The target is an acyl carrier protein from Streptomyces.

Target sequence: MTETEQLLAAMWQRILDVDEVDSESNFFEYGGNSMDAFRIANMIKETFDVYVPMKSIMTLSTLGSLASAIDAERAAANHPAPDGTVVTEW

Starting binder, a 91-residue minibinder: SLPKKERLKLVDLLIGYVKKIIKDLKKELKEKDKKEKKKIKKYIKTAKKVLKDLKKYKKNPKFPFDVDKYDFDEDYPANRNLKENLSFVFN

Modelled complex:
Amino acid sequence: MTETEQLLAAMWQRILDVDEVDSESNFFEYGGNSMDAFRIANMIKETFDVYVPMKSIMTLSTLGSLASAIDAERAAANHPAPDGTVVTEW
Amino acid sequence: SLPKKERLKLVDLLIGYVKKIIKDLKKELKEKDKKEKKKIKKYIKTAKKVLKDLKKYKKNPKFPFDVDKYDFDEDYPANRNLKENLSFVFN
Repeated sequence: MTETEQLLAAMWQRILDVDEVDSESNFFEYGGNSMDAFRIANMIKETFDVYVPMKSIMTLSTLGSLASAIDAERAAANHPAPDGTVVTEW
Repeated sequence: SLPKKERLKLVDLLIGYVKKIIKDLKKELKEKDKKEKKKIKKYIKTAKKVLKDLKKYKKNPKFPFDVDKYDFDEDYPANRNLKENLSFVFN
């Protein structure tokens, strides 16, 4: 598992109260609901400093697909603007 | 749409989330130049209005919550994310 997947798996283990999570683990098969998705979205912001809306967590339902979306958002947030504009969190 | 009980639980979580957004925007406001400060002040004003309206909805949920009345700047991730989460909960 990637670093992002390892950190995300720890979030799912805690929020969903499950012992084992891997890249193919499905959010809904582990009993994840809309409250869980909202809590995970907040933990993603705290851990990775990116915004992933709760709808995305419920539609990208495997750990691997969510981790890939997080990594894409992290890459986009760190990309410097051509004219020297600094992109920071709001 | 979500069941009323489920929506009210999510409204509680949204209230906490919007309070955190306001806190983070106030911190960022101290670090920005004059032009960006003006934009951040606008975002804080919008977030405070959302917070007020969420609290009103919680006290009297028979009144509708209109996600579309806010002027969100979707180029800013926190604004886009708030709009998307509000839309999921109320639409």

Every structure and every effect on binding described here is a computational prediction, not a measurement.

## Leu13Tyr

Leu13Tyr, in the binder's first helix, comes out far behind the starting design in the prediction. The original leucine rests against the target's Met35 and Phe38, while the tyrosine variant has no reliable modelled pose. A large ring tipped with a hydroxyl may be too much for this spot. The starting design remains the baseline, the best design so far.

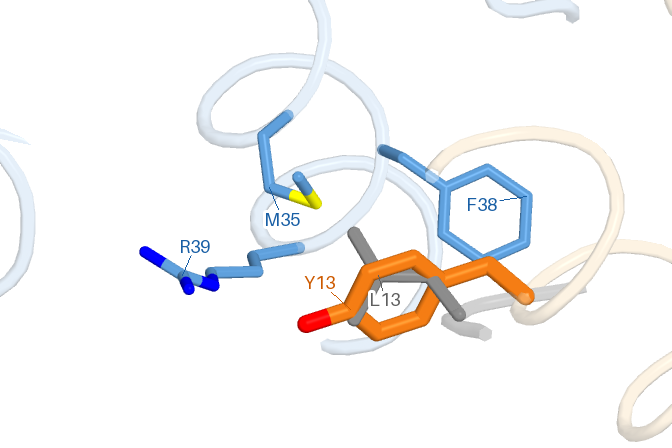
Leu13Tyr near the target's Met35, Phe38 and Arg39, with the old side chain in gray, the new one in orange and target residues in blue. Here and below, any dashes link polar atoms that lie close in one sampled model; the text goes by what most predictions agree on, which may be fewer bonds.

## Lys32Asp

By the score, Lys32Asp is about level with the baseline. Neither side chain makes lasting contact with the target from this binder loop, which probably explains why reversing the charge matters so little. Lys32 stays.

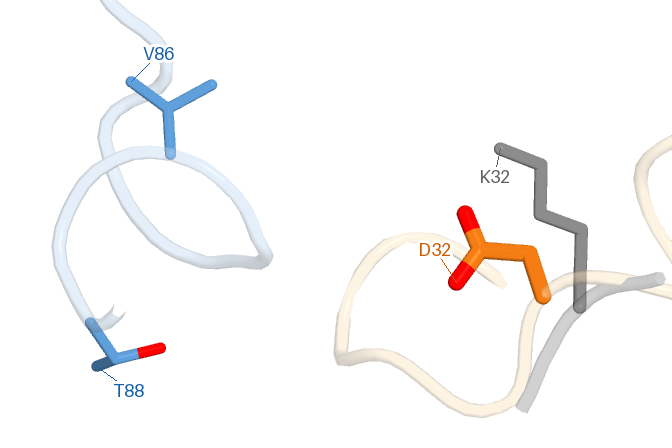
Lys32Asp, shown with the target's Val86 and Thr88.

## Glu84Gln + Phe88Met

The pair Glu84Gln + Phe88Met is far inferior by the score and is dropped. In the binder's third helix, Glu84 lies against the target's Pro53, and Phe88 covers its Met54, Lys55 and Met58. The variant cannot be placed on the target with confidence. Trading a rigid ring for a flexible chain is a plausible cause, but the two mutations cannot be judged separately.

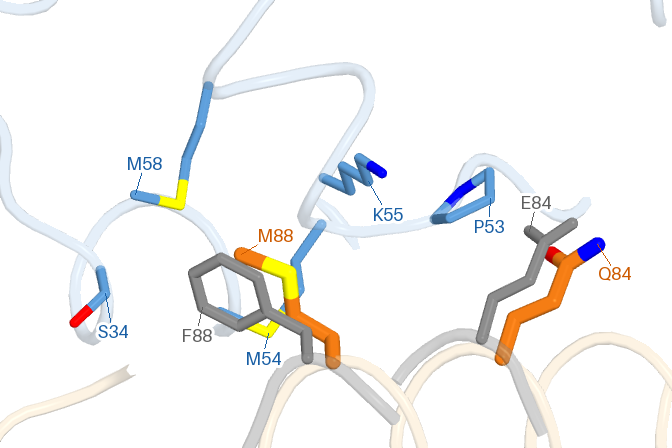
Glu84Gln + Phe88Met, with the target's Ser34, Pro53, Met54, Lys55 and Met58.

## Asn81Phe

Asn81Phe comes out far ahead in the prediction and becomes the baseline. From the third helix, asparagine touches only the target's Tyr51, whereas phenylalanine reaches Ala41, Val52 and Pro53 as well. These form a largely nonpolar patch, which a broad ring probably covers much better than a small amide does.

Other contacts appear too. The binder's Asn85 now meets the target's Phe38 and Pro53, and the binder's Ile21 touches Trp90, the last residue of the target chain.

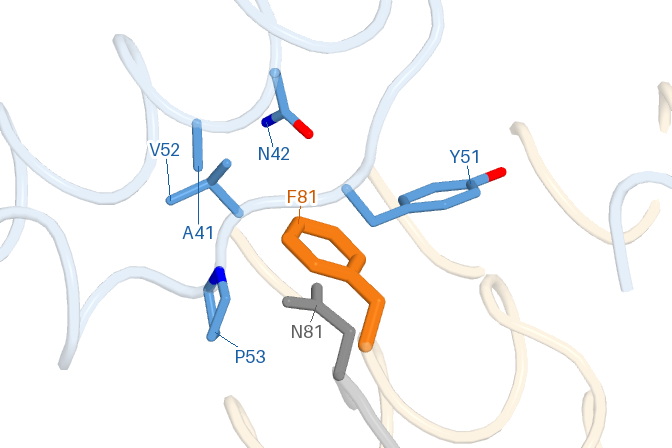
Asn81Phe among the target's Ala41, Asn42, Tyr51, Val52 and Pro53.

## Phe88Val

With Phe88Val, the prediction falls far behind the new baseline, so Phe88 is kept. The ring spans the target's Met54, Lys55 and Met58, and without it no dependable pose emerges. Valine is hydrophobic too, but it is short and branches next to the backbone. This position seems to need reach and shape as well as nonpolar character.

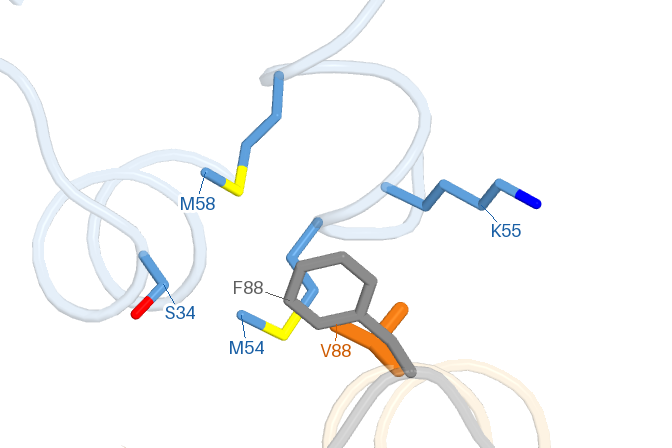
Phe88Val laid onto the earlier design's pose, with the target's Ser34, Met54, Lys55 and Met58.

## Lys9Arg

Lys9Arg proves far inferior by the score and is discarded. Both side chains are positively charged, and both lean on the target's Met35 from the first helix. The contacts do not explain so large a loss from such a conservative swap.

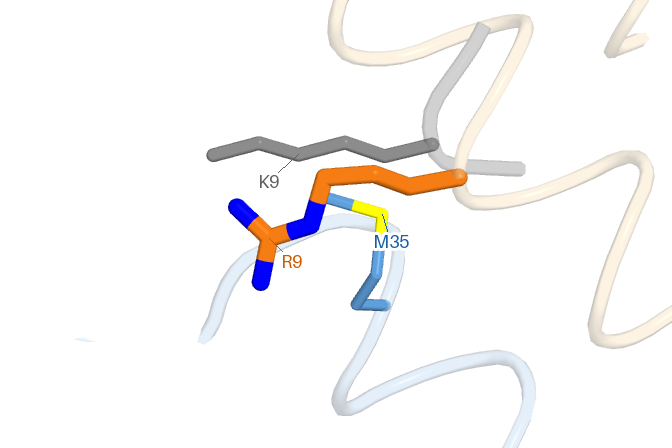
Lys9Arg beside the target's Met35.

## Leu14Phe + Lys39Glu

Together, Leu14Phe + Lys39Glu are superior by the score, and both enter the baseline. In the first helix, Phe14 keeps leucine's contact with the target's Phe38 and extends to Met54, bridging two hydrophobic side chains. In the second helix, Glu39 rests against the target's Trp90, where lysine had no lasting partner.

The surroundings of that tryptophan also change. The binder's Ile21 and Asn79 let go of it, while Ile40 makes contact and Glu28 forms a hydrogen bond. The gain could come from either site or from both.

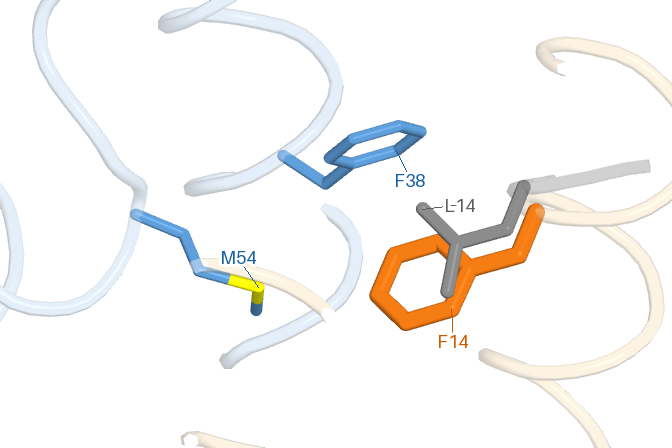
Leu14Phe with the target's Phe38 and Met54.

## Glu28Met + Ala78Pro

The prediction puts Glu28Met + Ala78Pro far behind, and neither mutation is kept. Methionine in the first helix cannot reproduce Glu28's hydrogen bond to the target's Trp90. In the third helix, Pro78 still touches the target's Tyr51 and Trp90 but loses alanine's backbone hydrogen bond with Glu89, perhaps because proline has no backbone NH to donate.

The binder's Leu25, Ile40 and Tyr43 also part from Trp90. Either mutation could be loosening the hold on the target's tail.

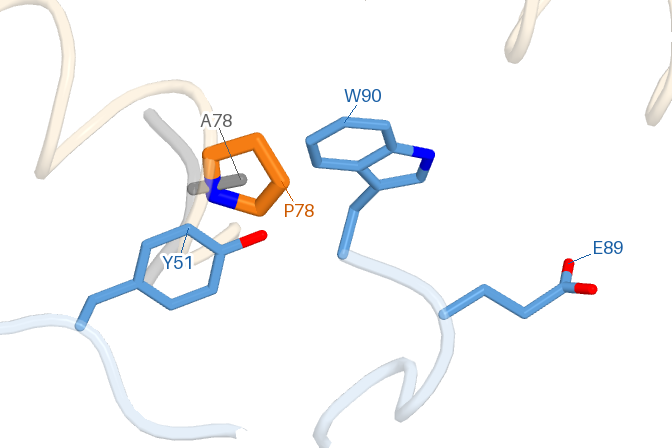
Ala78Pro with the target's Tyr51, Glu89 and Trp90.

## Leu13Ile + Tyr76Met

Leu13Ile + Tyr76Met is far inferior to the baseline by the score and is set aside. Isoleucine keeps leucine's partners, the target's Met35 and Phe38. The clearer change is in a binder loop, where Tyr76 lies along the target's Thr88, Glu89 and Trp90 and methionine holds none of them. The binder's Glu28 and Ile40 lose Trp90 as well. This suggests the ring supports the tail, although a cost from Ile13 cannot be excluded.

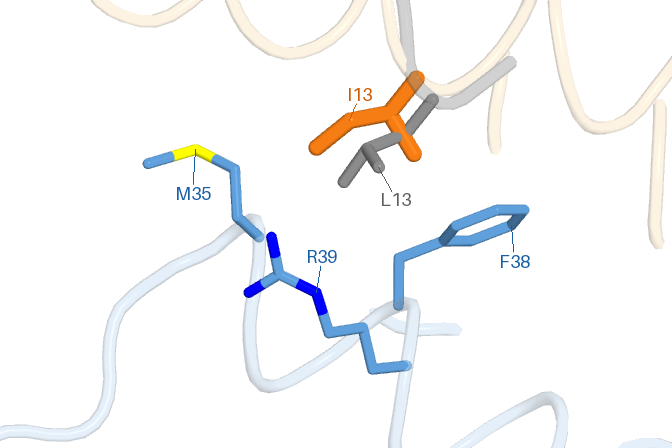
Leu13Ile near the target's Met35, Phe38 and Arg39.

## Glu6Thr

On its own, Glu6Thr leaves the design far behind in the prediction. Glu6, early in the first helix, hydrogen bonds to both the side chain and backbone of the target's Ser34 and rests on Met35. With threonine, the model finds no convincing placement for the binder. The short, uncharged side chain probably cannot stand in for a carboxylate on a longer arm. Glu6 stays.

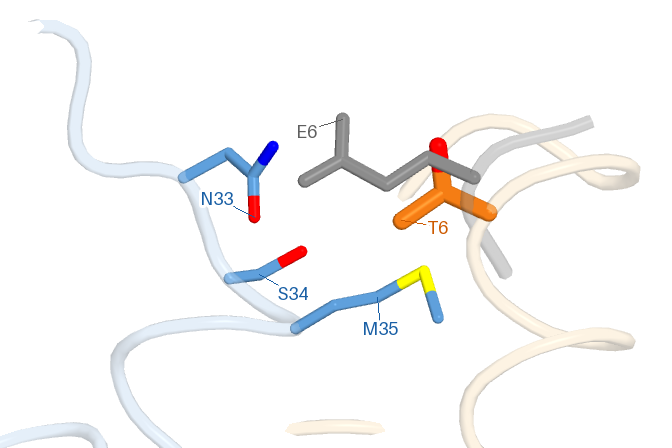
Glu6Thr beside the target's Asn33, Ser34 and Met35.

## Glu6Pro

Glu6Pro is far inferior by the score, and the baseline again stands. Proline has no side-chain group that could hydrogen bond to the target's Ser34, and it makes no lasting target contact. The binder's Val89 picks up the target's Met54, but Leu10 and Phe14 lose it, and Leu10 also leaves Ser34. Taken with the threonine result, this suggests that Glu6 anchors the helix and helps position its hydrophobic neighbours.

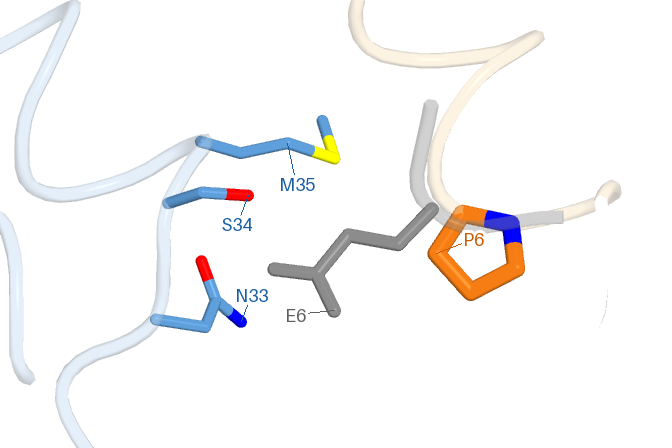
Glu6Pro with the target's Asn33, Ser34 and Met35.

## Ile40Val + Ala78Arg

The combination Ile40Val + Ala78Arg comes out behind in the prediction and is not adopted. Arg78 preserves alanine's contacts, including the backbone hydrogen bond, and adds a salt bridge to the target's Glu89. In the second helix, however, the shorter Val40 loses isoleucine's contact with the target's Trp90. That loss may outweigh the salt bridge, or arginine may carry its own cost. An attractive new interaction does not guarantee a better design.

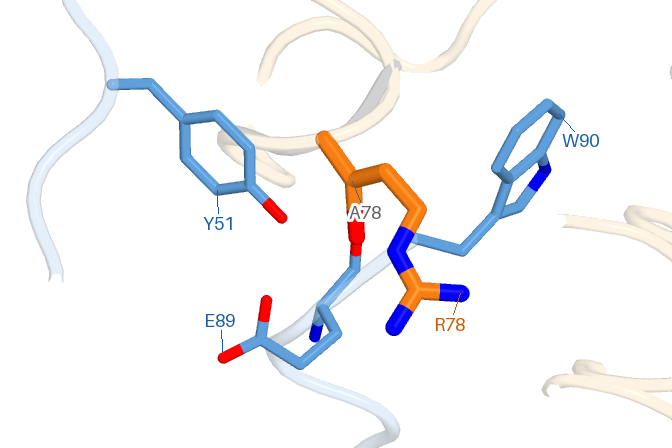
Ala78Arg with the target's Tyr51, Glu89 and Trp90.

## Leu13Gln

The score rates Leu13Gln far inferior, so leucine is retained. Glutamine still touches the target's Met35 and Phe38, but it brings a polar amide to nonpolar partners, a likely mismatch. Farther away, the binder's Leu25, Glu28 and Ile40 all lose the target's Trp90, which the local contacts do not explain.

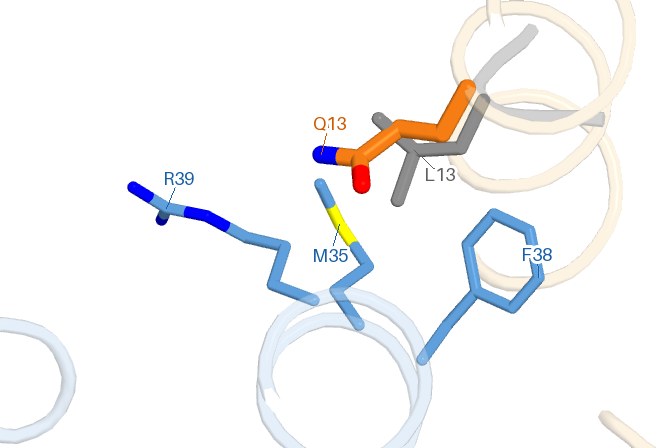
Leu13Gln near the target's Met35, Phe38 and Arg39.

## Leu13Pro + Tyr76Phe

Leu13Pro + Tyr76Phe roughly ties with the baseline in the prediction and does not replace it. Phe76 keeps tyrosine's contacts with the target's Thr88, Glu89 and Trp90, suggesting that the ring matters more than the hydroxyl.

Pro13 still meets the target's Met35 and Phe38, although its neighbours shift: the binder's Tyr17 loses Phe38, Leu10 gains it, and Lys9 leaves Met35. Proline usually disrupts a helix, so the tie is surprising. Being compact and nonpolar may help it here, or Phe76 may offset a cost.

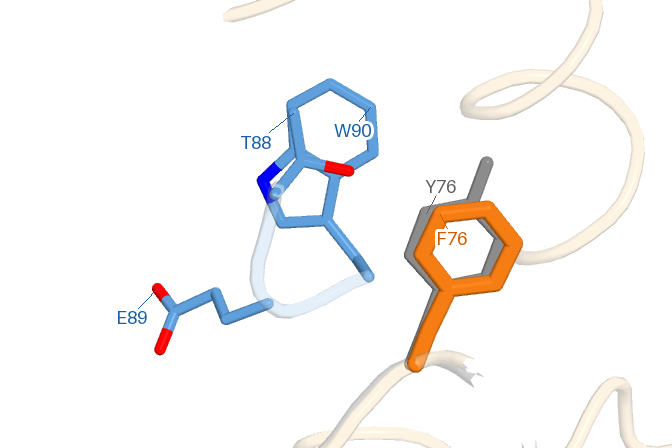
Tyr76Phe along the target's Thr88, Glu89 and Trp90.

## Glu39Gln

Glu39Gln leaves the score essentially unchanged, and Glu39 stays. Where glutamate rests against the target's Trp90, glutamine forms a hydrogen bond to that residue's backbone. The two are similar in size and both engage the tail, so a negative charge appears unnecessary here.

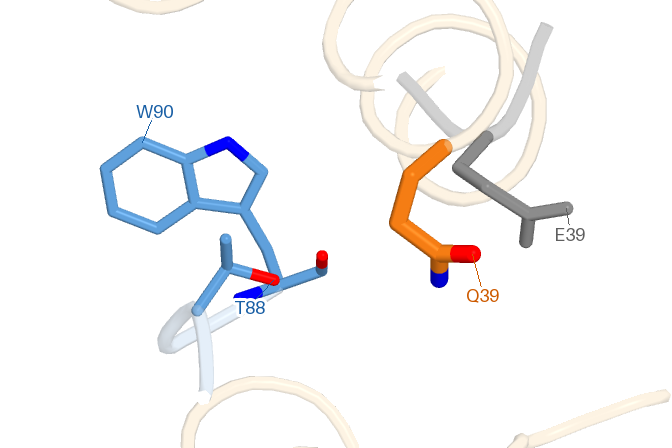
Glu39Gln with the target's Thr88 and Trp90.

## Glu39Trp + Glu84Ile

In the prediction, Glu39Trp + Glu84Ile lands far behind, and both mutations are dropped. Ile84 touches the target's Pro53, as glutamate does, but the bulky Trp39 finds no stable contact. The binder's Leu25 and Glu28 lose the target's Trp90, and Phe14 loses Met54. A large ring may disturb the site that holds the tail, though Ile84 could also be responsible.

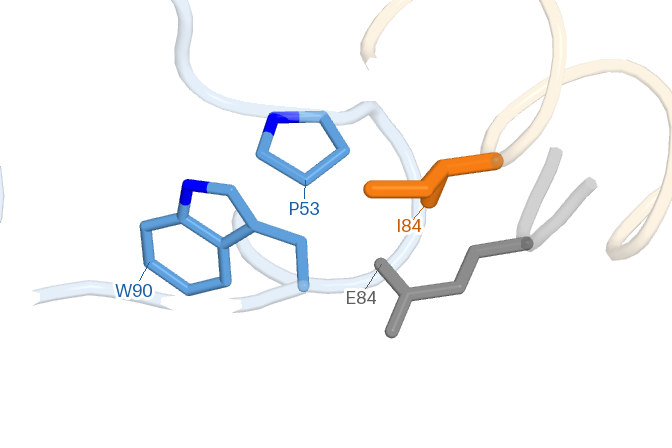
Glu84Ile with the target's Pro53 and Trp90.

## Ala78Thr

Ala78Thr is far inferior by the score, leaving alanine in place. Threonine gains a hydrogen bond to the target's Tyr51 but gives up the contact with Trp90 and the backbone hydrogen bond with Glu89. The binder's Leu25, Glu28 and Ile40 lose Trp90 too. Since the much larger arginine preserved the backbone bond, size alone is an unlikely explanation. Branching close to the backbone may be what unsettles the tail.

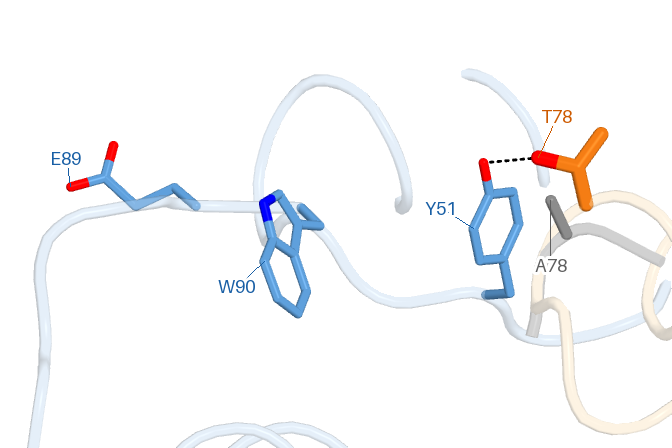
Ala78Thr with the target's Tyr51, Glu89 and Trp90.

## Phe81Asn + Phe88Leu

Phe81Asn + Phe88Leu comes out far behind in the prediction and is rejected. It removes both the ring on the target's Ala41, Tyr51, Val52 and Pro53 and the ring on Met54, Lys55 and Met58, and no trustworthy pose remains. Restoring Asn81 undoes an earlier large gain, so the result says little about leucine at position 88 by itself.

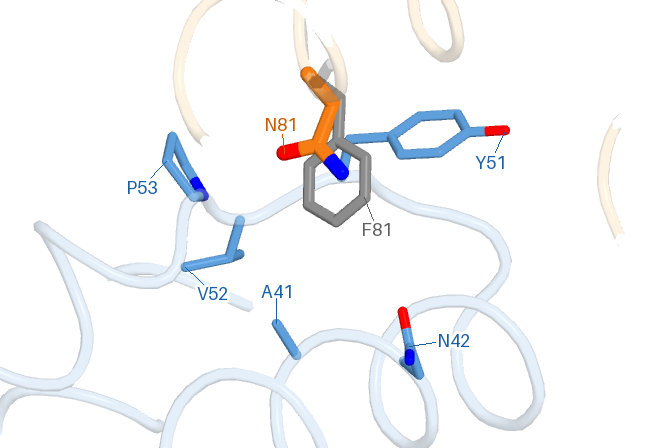
Phe81Asn among the target's Ala41, Asn42, Tyr51, Val52 and Pro53.

## Leu2Gln + Lys9Leu

By the score, Leu2Gln + Lys9Leu is far inferior, and the baseline holds. Leu2, in the binder's opening loop, only grazes the target's Ser34, and glutamine makes no lasting contact. Leu9 rests on the target's Met35 just as lysine does. Elsewhere, the binder's Glu28 and Ile40 lose the target's Trp90, and Tyr76 loses Thr88. The small local changes offer no clear reason for this outcome.

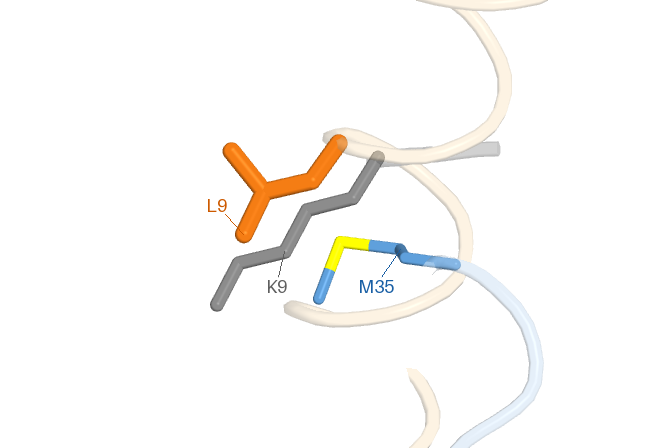
Lys9Leu beside the target's Met35.

## The best design

The best design carries Leu14Phe + Lys39Glu + Asn81Phe. It comes out far ahead of the starting design in the prediction, with a confidently modelled interface.

Final sequence: SLPKKERLKLVDLFIGYVKKIIKDLKKELKEKDKKEKKEIKKYIKTAKKVLKDLKKYKKNPKFPFDVDKYDFDEDYPANRFLKENLSFVFN

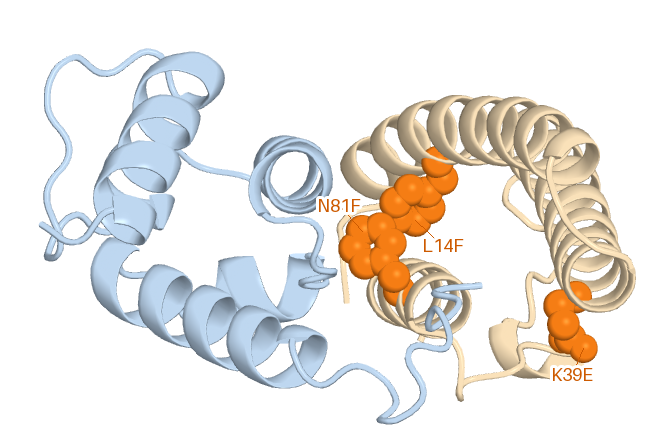
The final complex, with the target in pale blue, the binder in pale orange and the side chains that differ from the start as orange spheres.

## What this target wants

The predictions favor aromatic rings on the target's hydrophobic patches. The binder's Phe81, covering the target's Ala41, Tyr51, Val52 and Pro53, is the clearest gain from a single mutation. Phe88 covers the target's Met54, Lys55 and Met58, and every variant lacking it fares far worse. Between these rings, the binder's Asn85 hydrogen bonds to the backbone of the target's Met54.

In the first helix, the predictions favor Glu6 as a hydrogen-bonding anchor on the target's Ser34. The binder's Leu10, Leu13, Phe14 and Tyr17 then cover the target's Met35, Phe38 and Met54, although Phe14's benefit is seen only together with Glu39. Lysine is the preferred residue at position 9, for reasons the contacts leave open.

The target's Glu89 and Trp90 form a further site, with the binder's Leu25, Glu28, Lys32, Glu39, Ile40 and Tyr43 gathered around the tryptophan. Here the predictions favor an aromatic ring at binder position 76, glutamate or glutamine at 39, and alanine at 78 with its backbone hydrogen bond intact.

They argue against shrinking the rings at binder positions 81 and 88, removing the carboxylate at 6, putting tyrosine or glutamine at 13, and accepting a new polar contact at the price of the hold on the target's Trp90.